The target was a bacterial mRNA interferase.

Target sequence: MTAVYLRRDVVDVILDPRVGSEQKGTRPCLIVQNDVGNQYAPTTIVVPFTDLKNVKKMYPTLVKVDAGEGGLALDSAALCAQIVTIDKSRIKKKRGTVSETTMEEIEEALKISLDLH

Starting binder sequence: GREHFTEKELEKLRKEALKFGKEVTGKKLKITEIYVSYDIDERLYDAESESGEKYEVELVNLLDNPKTTAAAKLIVWDEDKVIGTRDISPEEIN

This is the structural model for those sequences.
């Protein structure tokens, strides 16, 4: 039985290997696709996290998420300008789920990214 | 502080990950795959017991983290559940 990953879930996503690369990568991401799509489509839509210390300037498209929330090991930023569709087979595991308050911040950052009102 | 572990430190940390995985699970583990985090020196060690049970030990790089003096944190995952955590001091990886 395949796990169903839902909107607000934080998941580890396997990065595509480059041609000739031996090293597998991973990155924590937030699922932002609607749950009808998450249930029935072969793909989902995510935004990645980065370590907060890598953020040199805060933009309205960045959302801070504290260590521990969503199973994140470090203080992180969601990069809401980097919206990516992935095949669900690239999801390695679920770390947890962000709060509704955090998801509201994510939704505002996504509206900014996509010029939605 | 410094941002990255040396190769020698990573070798020690890999051994500590297996040791801690055994302490938490009660089972001798073998690393089957290593994933490296995109931005930093974090790693996920997929591991398997002799009888085929699957676990993952996450290595968190804390070298440049102002909230702690620890050099690293180990987190043992059983699927989507954390079953153990442990901080690693700088002395433990010299």
């Amino acid at each position: 039985m395949t796990a169903v990953y839902l909107r607000r879930d934080v998941v580890d996503v396997i990065l595509d290997p480059r041609v000739g690369s031996e090293q597998k990568g991973t990155r924590p991401c937030l699922i932002v696709q609607n749950d009808v799509g998450n249930q029935y489509a072969p793909t989902t839509i995510v935004v990645p996290f980065t370590d907060l210390k890598n953020v040199k300037k805060m933009y309205p498209t960045l959302v801070k998420v504290d260590a521990g929330e969503g199973g994140l090991a470090l203080d992180s930023a969601a990069l809401c300008a980097q919206i990516v569709t992935i095949d669900k087979s690239r999801i390695k595991k679920k770390r947890g789920t962000v709060s509704e308050t955090t998801m509201e911040e994510i939704e505002e950052a996504l509206k900014i990214s996509l010029d939605l009102h | 502080g410094r941002e990255h572990f040396t190769e020698k430190e990573l070798e020690k940390l890999r051994k500590e990950a297996l040791k801690f995985g055994k302490e938490v699970t009660g089972k001798k583990l073998k690393i089957t795959e290593i994933y490296v985090s995109y931005d930093i020196d974090e790693r996920l060690y997929d591991a398997e017991s002799e009888s085929g049970e699957k676990y993952e030990v996450e290595l968190v790089n804390l070298l440049d983290n102002p909230k702690t003096t620890a050099a690293a944190k180990l987190i043992v995952w059983d699927e989507d559940k954390v079953i153990g955590t442990r901080d690693i001091s700088p002395e433990e990886i010299n």

All structures and binding outcomes described here were predicted from models of the target–binder complex, not measured.

## Variant 1: Y38F and E42I

The double swap Y38F and E42I was predicted to enhance affinity. In a binder loop, Tyr38 had rested against target Leu15 and Arg27 and formed a backbone hydrogen bond with Thr26, whereas Phe38 kept no steady contact. On strand 2, Glu42 had grazed target Leu74, and Ile42 grazed Ala73 and Arg95. Nearby, binder Ser37 gained a hydrogen bond to target Thr26, and binder Asp39 exchanged its bond to Thr50 for bonds to Asp51 and Asn54. This rearrangement may have helped, but neither swap could be credited alone. The variant became the current lead.

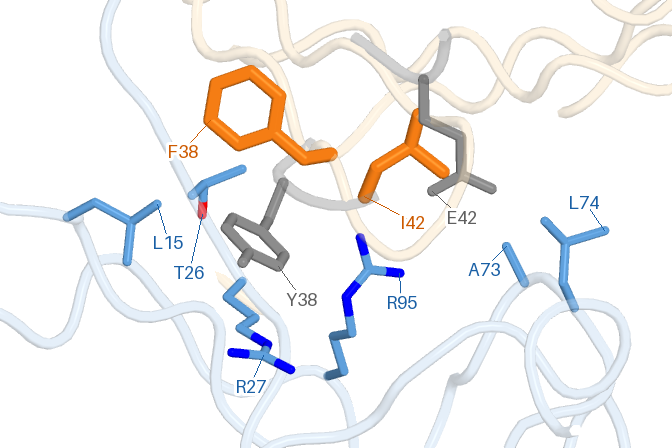
Y38F and E42I near target Leu15, Thr26, Arg27, Ala73, Leu74 and Arg95, with old side chains gray, new ones orange and target residues blue. Each close-up shows one of several predicted models, with close polar atoms joined by dashes; the description keeps to bonds found in a majority of the models.

## Variant 2: D41Y

With D41Y, the binder was predicted to hold the target about as firmly as the current lead did. Loop residue Asp41 had formed a salt bridge with target Lys53 but lay near the like-charged Asp51. Tyr41 leaned against both and hydrogen-bonded to Asn54. Losing an attraction along with a repulsion may have been an even trade, and the swap was not kept.

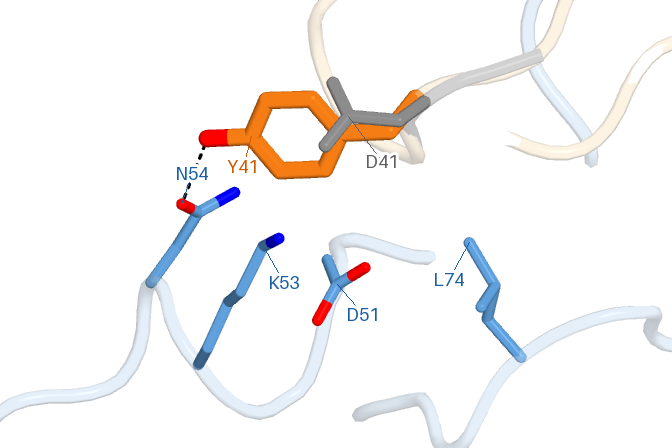
D41Y beside target Asp51, Lys53 and Asn54.

## Variant 3: Y35E and E58D

Carrying Y35E and E58D, the binder was predicted to bind far less readily. On strand 1, Tyr35 had lain against target Ile14, Lys24, Thr26 and Lys92. Glu35 gained a salt bridge with Lys92 but lost Ile14 and Thr26. On strand 3, the shorter Asp58 preserved the salt bridge from Glu58 to target Arg95. Loss of the broad aromatic surface was the likelier cause, although the swaps were not tested separately. Both were dropped.

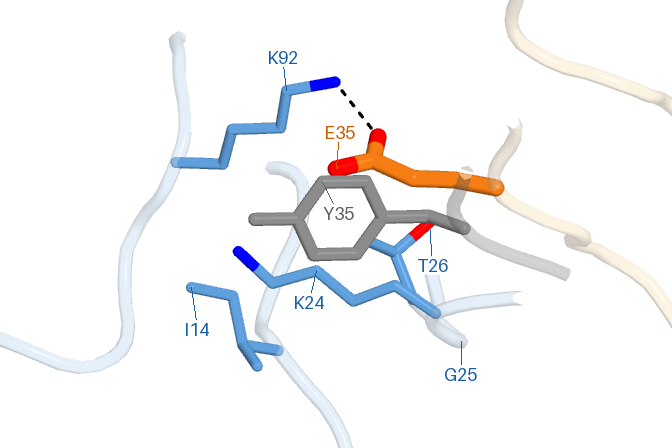
Y35E among target Ile14, Lys24, Thr26 and Lys92.

## Variant 4: K67E

The K67E variant was classed as affinity-reducing in the prediction. Lys67, in a binder loop, had formed a salt bridge with target Asp75, while Glu67 found no steady partner. The reversal presumably replaced attraction with a charge that the aspartate would repel, and the current lead kept its lysine.

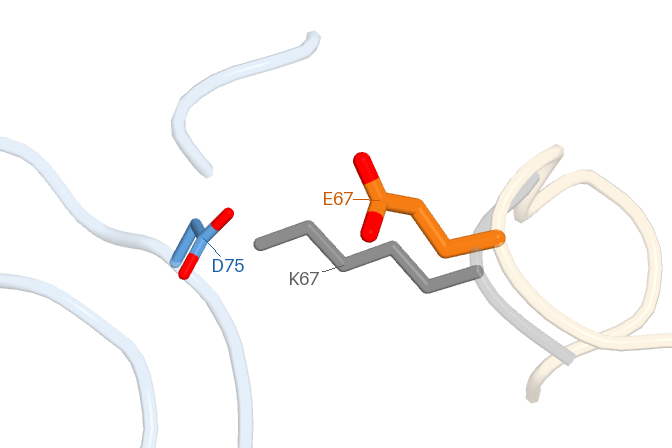
K67E opposite target Asp75.

## Variant 5: D64E

With D64E, the modeled binder held the target about as firmly as before. Loop residue Asp64 had only brushed target Lys53, and the longer Glu64 reached it to form a salt bridge. Such a pair may add little when water competes for both charges. The swap was not adopted.

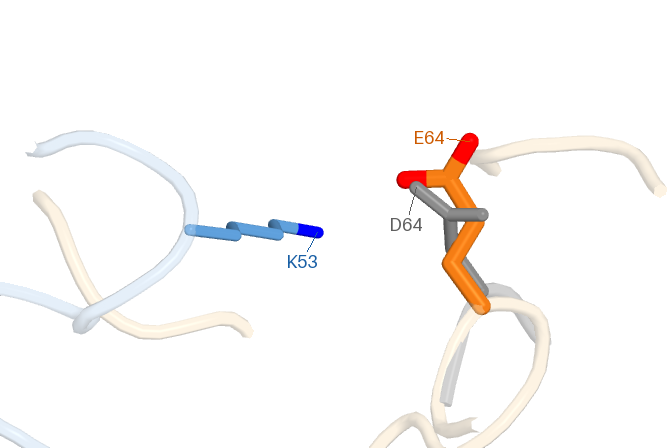
D64E near target Lys53.

## Variant 6: W77F

After W77F, the binder was expected to bind far less readily. Trp77, on strand 4, had lain against target Lys93 and Arg95, but Phe77 reached only Lys93. A large indole ring can cover the long side chains of lysine and arginine and interact favorably with their charges. The smaller ring apparently could not span the site, so Trp77 stayed.

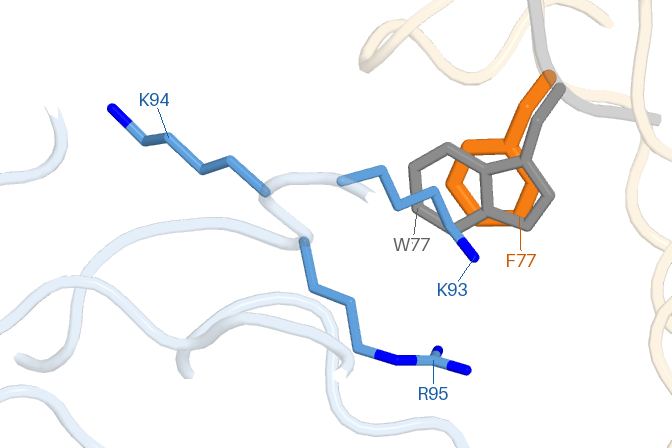
W77F beside target Lys93, Lys94 and Arg95.

## Variant 7: D46L

The D46L swap was predicted to be strongly affinity-reducing. On strand 2, the salt bridge from Asp46 to target Lys92 gave way to simple packing by Leu46. Neighboring binder Leu44 also lost its contacts with target Thr26 and Lys92. The aspartate therefore seemed both to satisfy the lysine's charge and to support the surrounding fit, and it was retained.

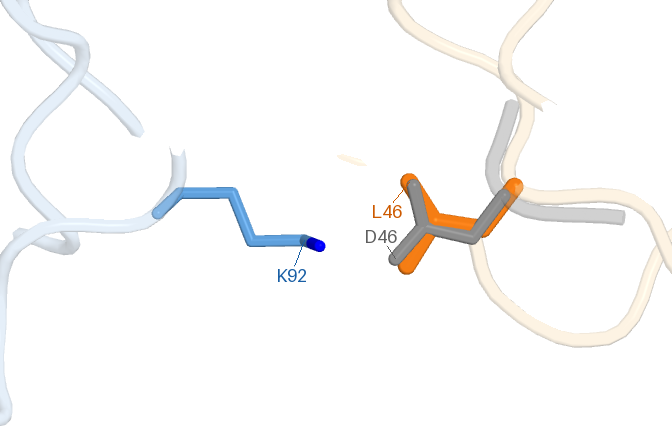
D46L next to target Lys92.

## Variant 8: D39Q

With D39Q, the computed hold on the target was essentially unchanged. Gln39 gave up the salt bridge between loop residue Asp39 and target Arg27. It still touched that arginine, however, and kept the backbone-mediated hydrogen bonds to Asp51 and Asn54. The charge appeared dispensable here, but the swap offered no advantage and was set aside.

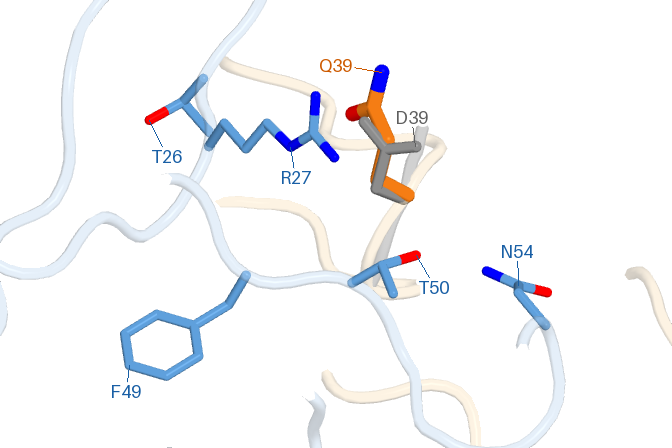
D39Q near target Arg27, Thr50 and Asn54.

## Variant 9: I34T

Bearing I34T, the binder was predicted to bind more readily. On strand 1, Ile34 had shared a backbone hydrogen bond with target Lys24, whereas Thr34 only skimmed Gln23 and Lys24. Binder Ile42 settled against target Leu74, but binder Asp39 lost its links to Arg27, Asp51 and Asn54. These contacts did not readily explain the gain. The variant became the current lead.

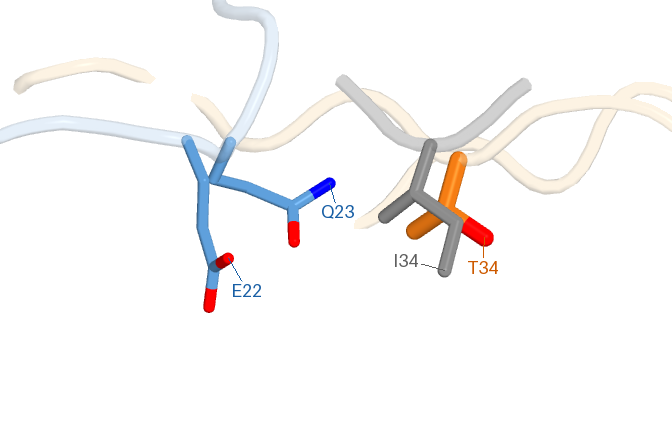
I34T beside target Glu22 and Gln23.

## Variant 10: I40G

The I40G variant was classed as affinity-enhancing by prediction. Neither Ile40 nor Gly40 made steady contact from this loop position. However, binder Phe38 came to rest against target Arg27, and binder Asp39 hydrogen-bonded to the backbone of target Asp51, despite the nearness of their like charges. Glycine permits backbone angles that isoleucine disfavors and may have let its neighbors settle. This variant became the current lead.

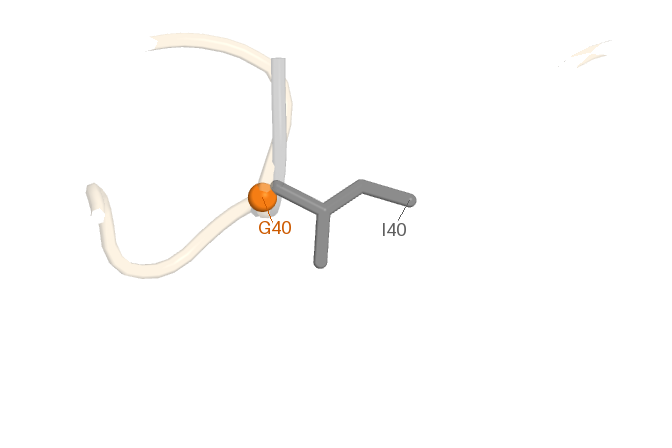
I40G, with no target residue close enough to be drawn.

## Variant 11: E56K and E79G

With E56K and E79G, the binder was predicted to hold the target far less firmly. Glu56, on strand 3, had formed salt bridges with target Lys92 and Lys93. Lys56 still touched both but placed a positive charge beside Lys92. Loop position 79 only grazed target Lys93, whether glutamate or glycine. Charge reversal was the more plausible cause, though it was not isolated, and neither swap was kept.

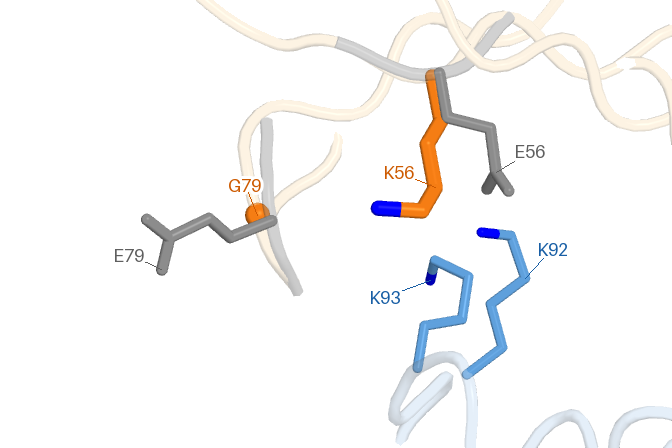
E56K and E79G near target Lys92 and Lys93.

## Variant 12: E58R and D80T

Given E58R and D80T, the binder was expected to bind far less readily. Glu58, on strand 3, had paired with target Arg95, while loop residue Asp80 had touched target Lys94 and hydrogen-bonded to its backbone. The variant could not be placed reliably on the target, leaving its contacts unknown. Removing acids and adding an arginine probably suited this basic strand poorly. Both swaps were discarded.

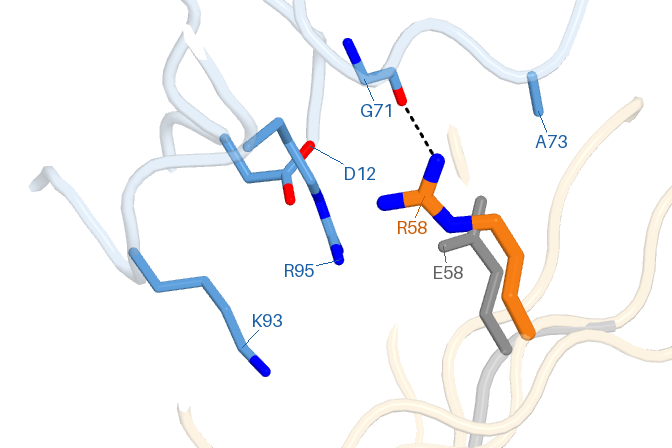
E58R near target Asp12, Lys93 and Arg95.

## Variant 13: D46A and D80V

The pair D46A and D80V was predicted to reduce affinity sharply. Alanine on strand 2 could not reproduce the salt bridge from Asp46 to target Lys92, and valine in the loop lacked the carboxylate that Asp80 presented near target Lys94. Again the binding arrangement was uncertain. The D46L result suggested that losing Asp46 might suffice, leaving the role of Asp80 unresolved. The current lead stood.

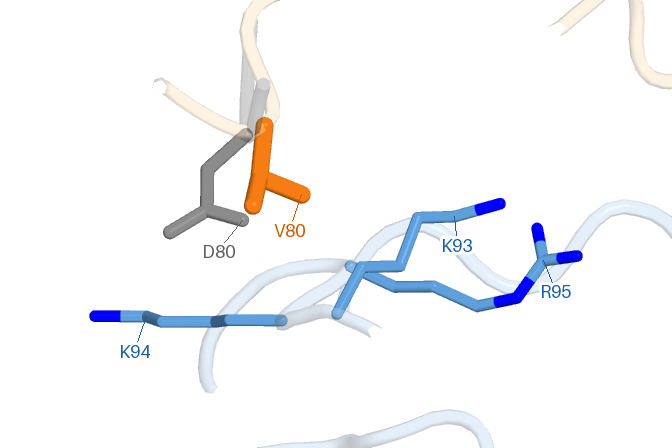
D80V near target Lys93, Lys94 and Arg95, with the variant laid onto the earlier design's pose.

## Variant 14: S37N and I42K

With S37N and I42K, the modeled binder held the target much less firmly. On strand 1, serine and asparagine at position 37 both merely brushed target Thr26. On strand 2, Ile42 had nestled against target Leu74, which Lys42 hardly reached. Binder Thr34 and Asp39 also lost hydrogen bonds to target Gln23 and Asp51, respectively. A charged residue may have suited the nonpolar contact badly, but the swaps were not separated. Neither was carried forward.

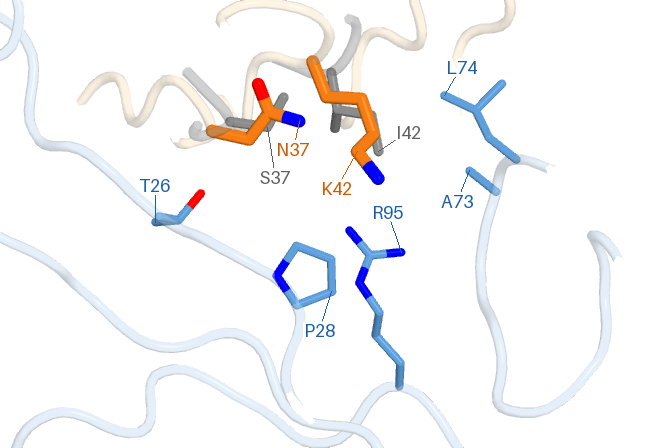
S37N and I42K near target Thr26, Pro28, Ala73, Leu74 and Arg95.

## Variant 15: V36F and E56K

Carrying V36F and E56K, the binder was predicted to bind less readily. On strand 1, Phe36 preserved the contact of Val36 with target Gln23 and its backbone hydrogen bonds with Lys24 and Thr26. Binder Phe38, however, shifted from target Leu15 and Thr26 toward Pro28 and Phe49. On strand 3, Lys56 again replaced the salt bridges to target Lys92 and Lys93 with like-charge crowding. A second setback involving E56K strengthened the suspicion against it, and both swaps were dropped.

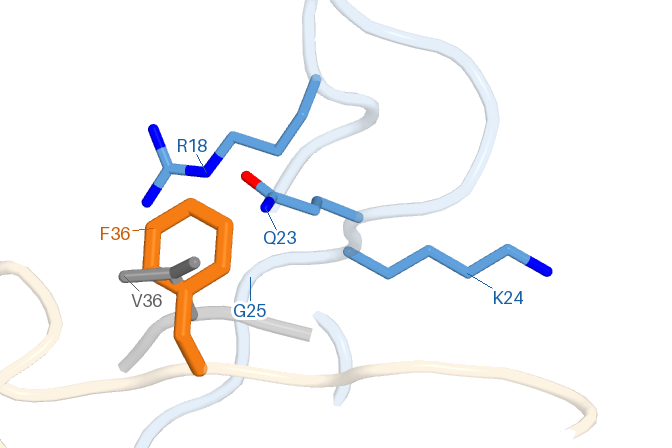
V36F beside target Gln23, Lys24 and Gly25.

## Variant 16: D64Q

The D64Q swap was classed as affinity-neutral in the prediction. In the current lead, loop residue Asp64 formed a salt bridge with target Lys53. Gln64 only skimmed that lysine, while binder Glu3 took up a salt bridge with it. Together with D64E, this suggested a tolerant position. Asp64 remained.

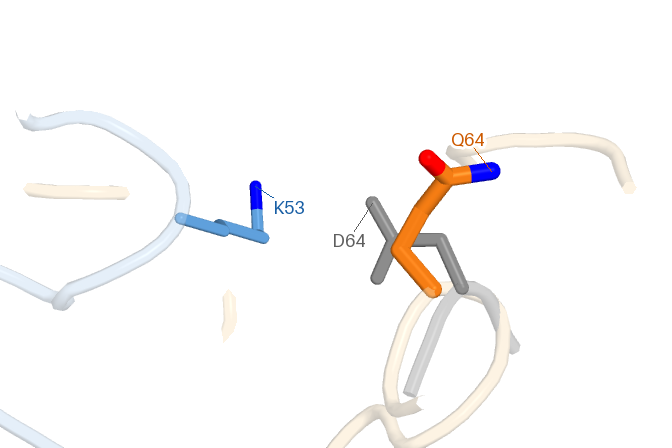
D64Q near target Lys53.

## Variant 17: V36N and D39F

With V36N and D39F, the binder was expected to hold the target less firmly. Asn36 kept the backbone pairing of strand 1 with target Lys24 and Thr26, and hydrogen-bonded to Gln23 where Val36 had rested against it. In the loop, Asp39 had hydrogen-bonded to target Thr50, Asp51 and Asn54, but Phe39 only leaned on Asn54. Losing that polar network may have been costly, although the asparagine could also have contributed. Neither swap was kept.

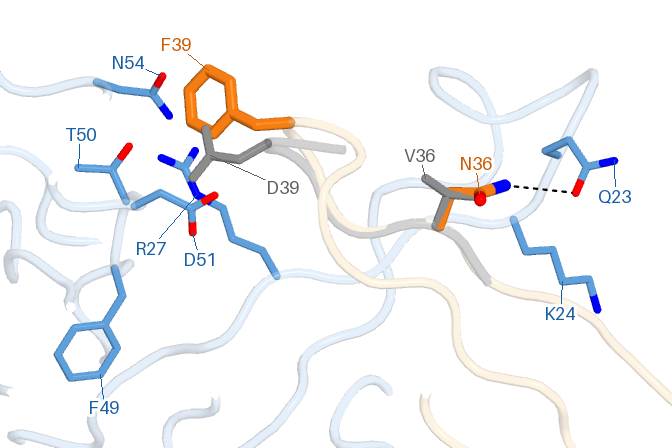
V36N and D39F near target Gln23, Lys24, Thr50, Asp51 and Asn54.

## What the predictions favored

The best design overall was variant 10, which combined I34T, Y38F, I40G and E42I. It was predicted to bind far better than the starting binder, and its interface was modeled with confidence.

Final binder sequence: GREHFTEKELEKLRKEALKFGKEVTGKKLKITETYVSFDGDIRLYDAESESGEKYEVELVNLLDNPKTTAAAKLIVWDEDKVIGTRDISPEEIN

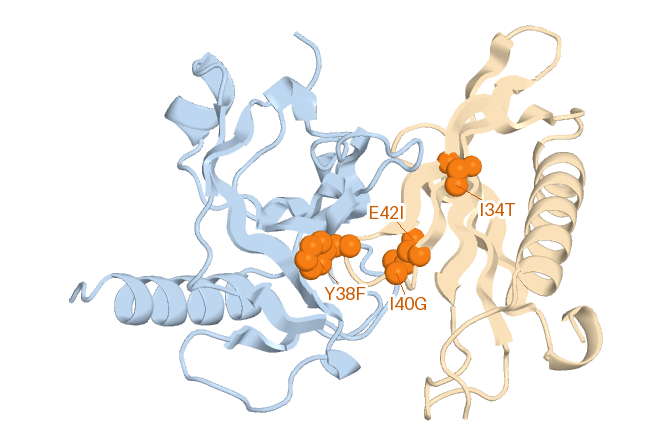
The final complex, with the target pale blue, the binder pale orange and side chains that differ from the start shown as orange spheres.

The predictions favored a binder that met the target's basic strand, Lys92 to Arg95, with acidic and large aromatic side chains. Single swaps supported Asp46 against target Lys92 and Trp77 across Lys93 and Arg95. Paired swaps gave less direct support to binder Glu56, Glu58 and Asp80, and to the ring of Tyr35. Opposite target Asp75, the preferred charge was positive, as supplied by binder Lys67.

Backbone hydrogen bonds from binder Val36 and Phe38 aligned the binder with target Lys24 and Thr26, while nonpolar Ile42 and Val60 covered target Leu74. The models preferred threonine at binder position 34 and glycine at 40, and accepted aspartate or glutamine at 39. Positions 41 and 64, facing target Lys53, tolerated the swaps tried without benefit.

The changes to avoid, by these predictions, were removing acids or adding positive charge opposite the basic strand, shrinking the aromatic rings at binder positions 35 and 77, making position 67 acidic and, more tentatively, placing lysine at 42 or phenylalanine at 39.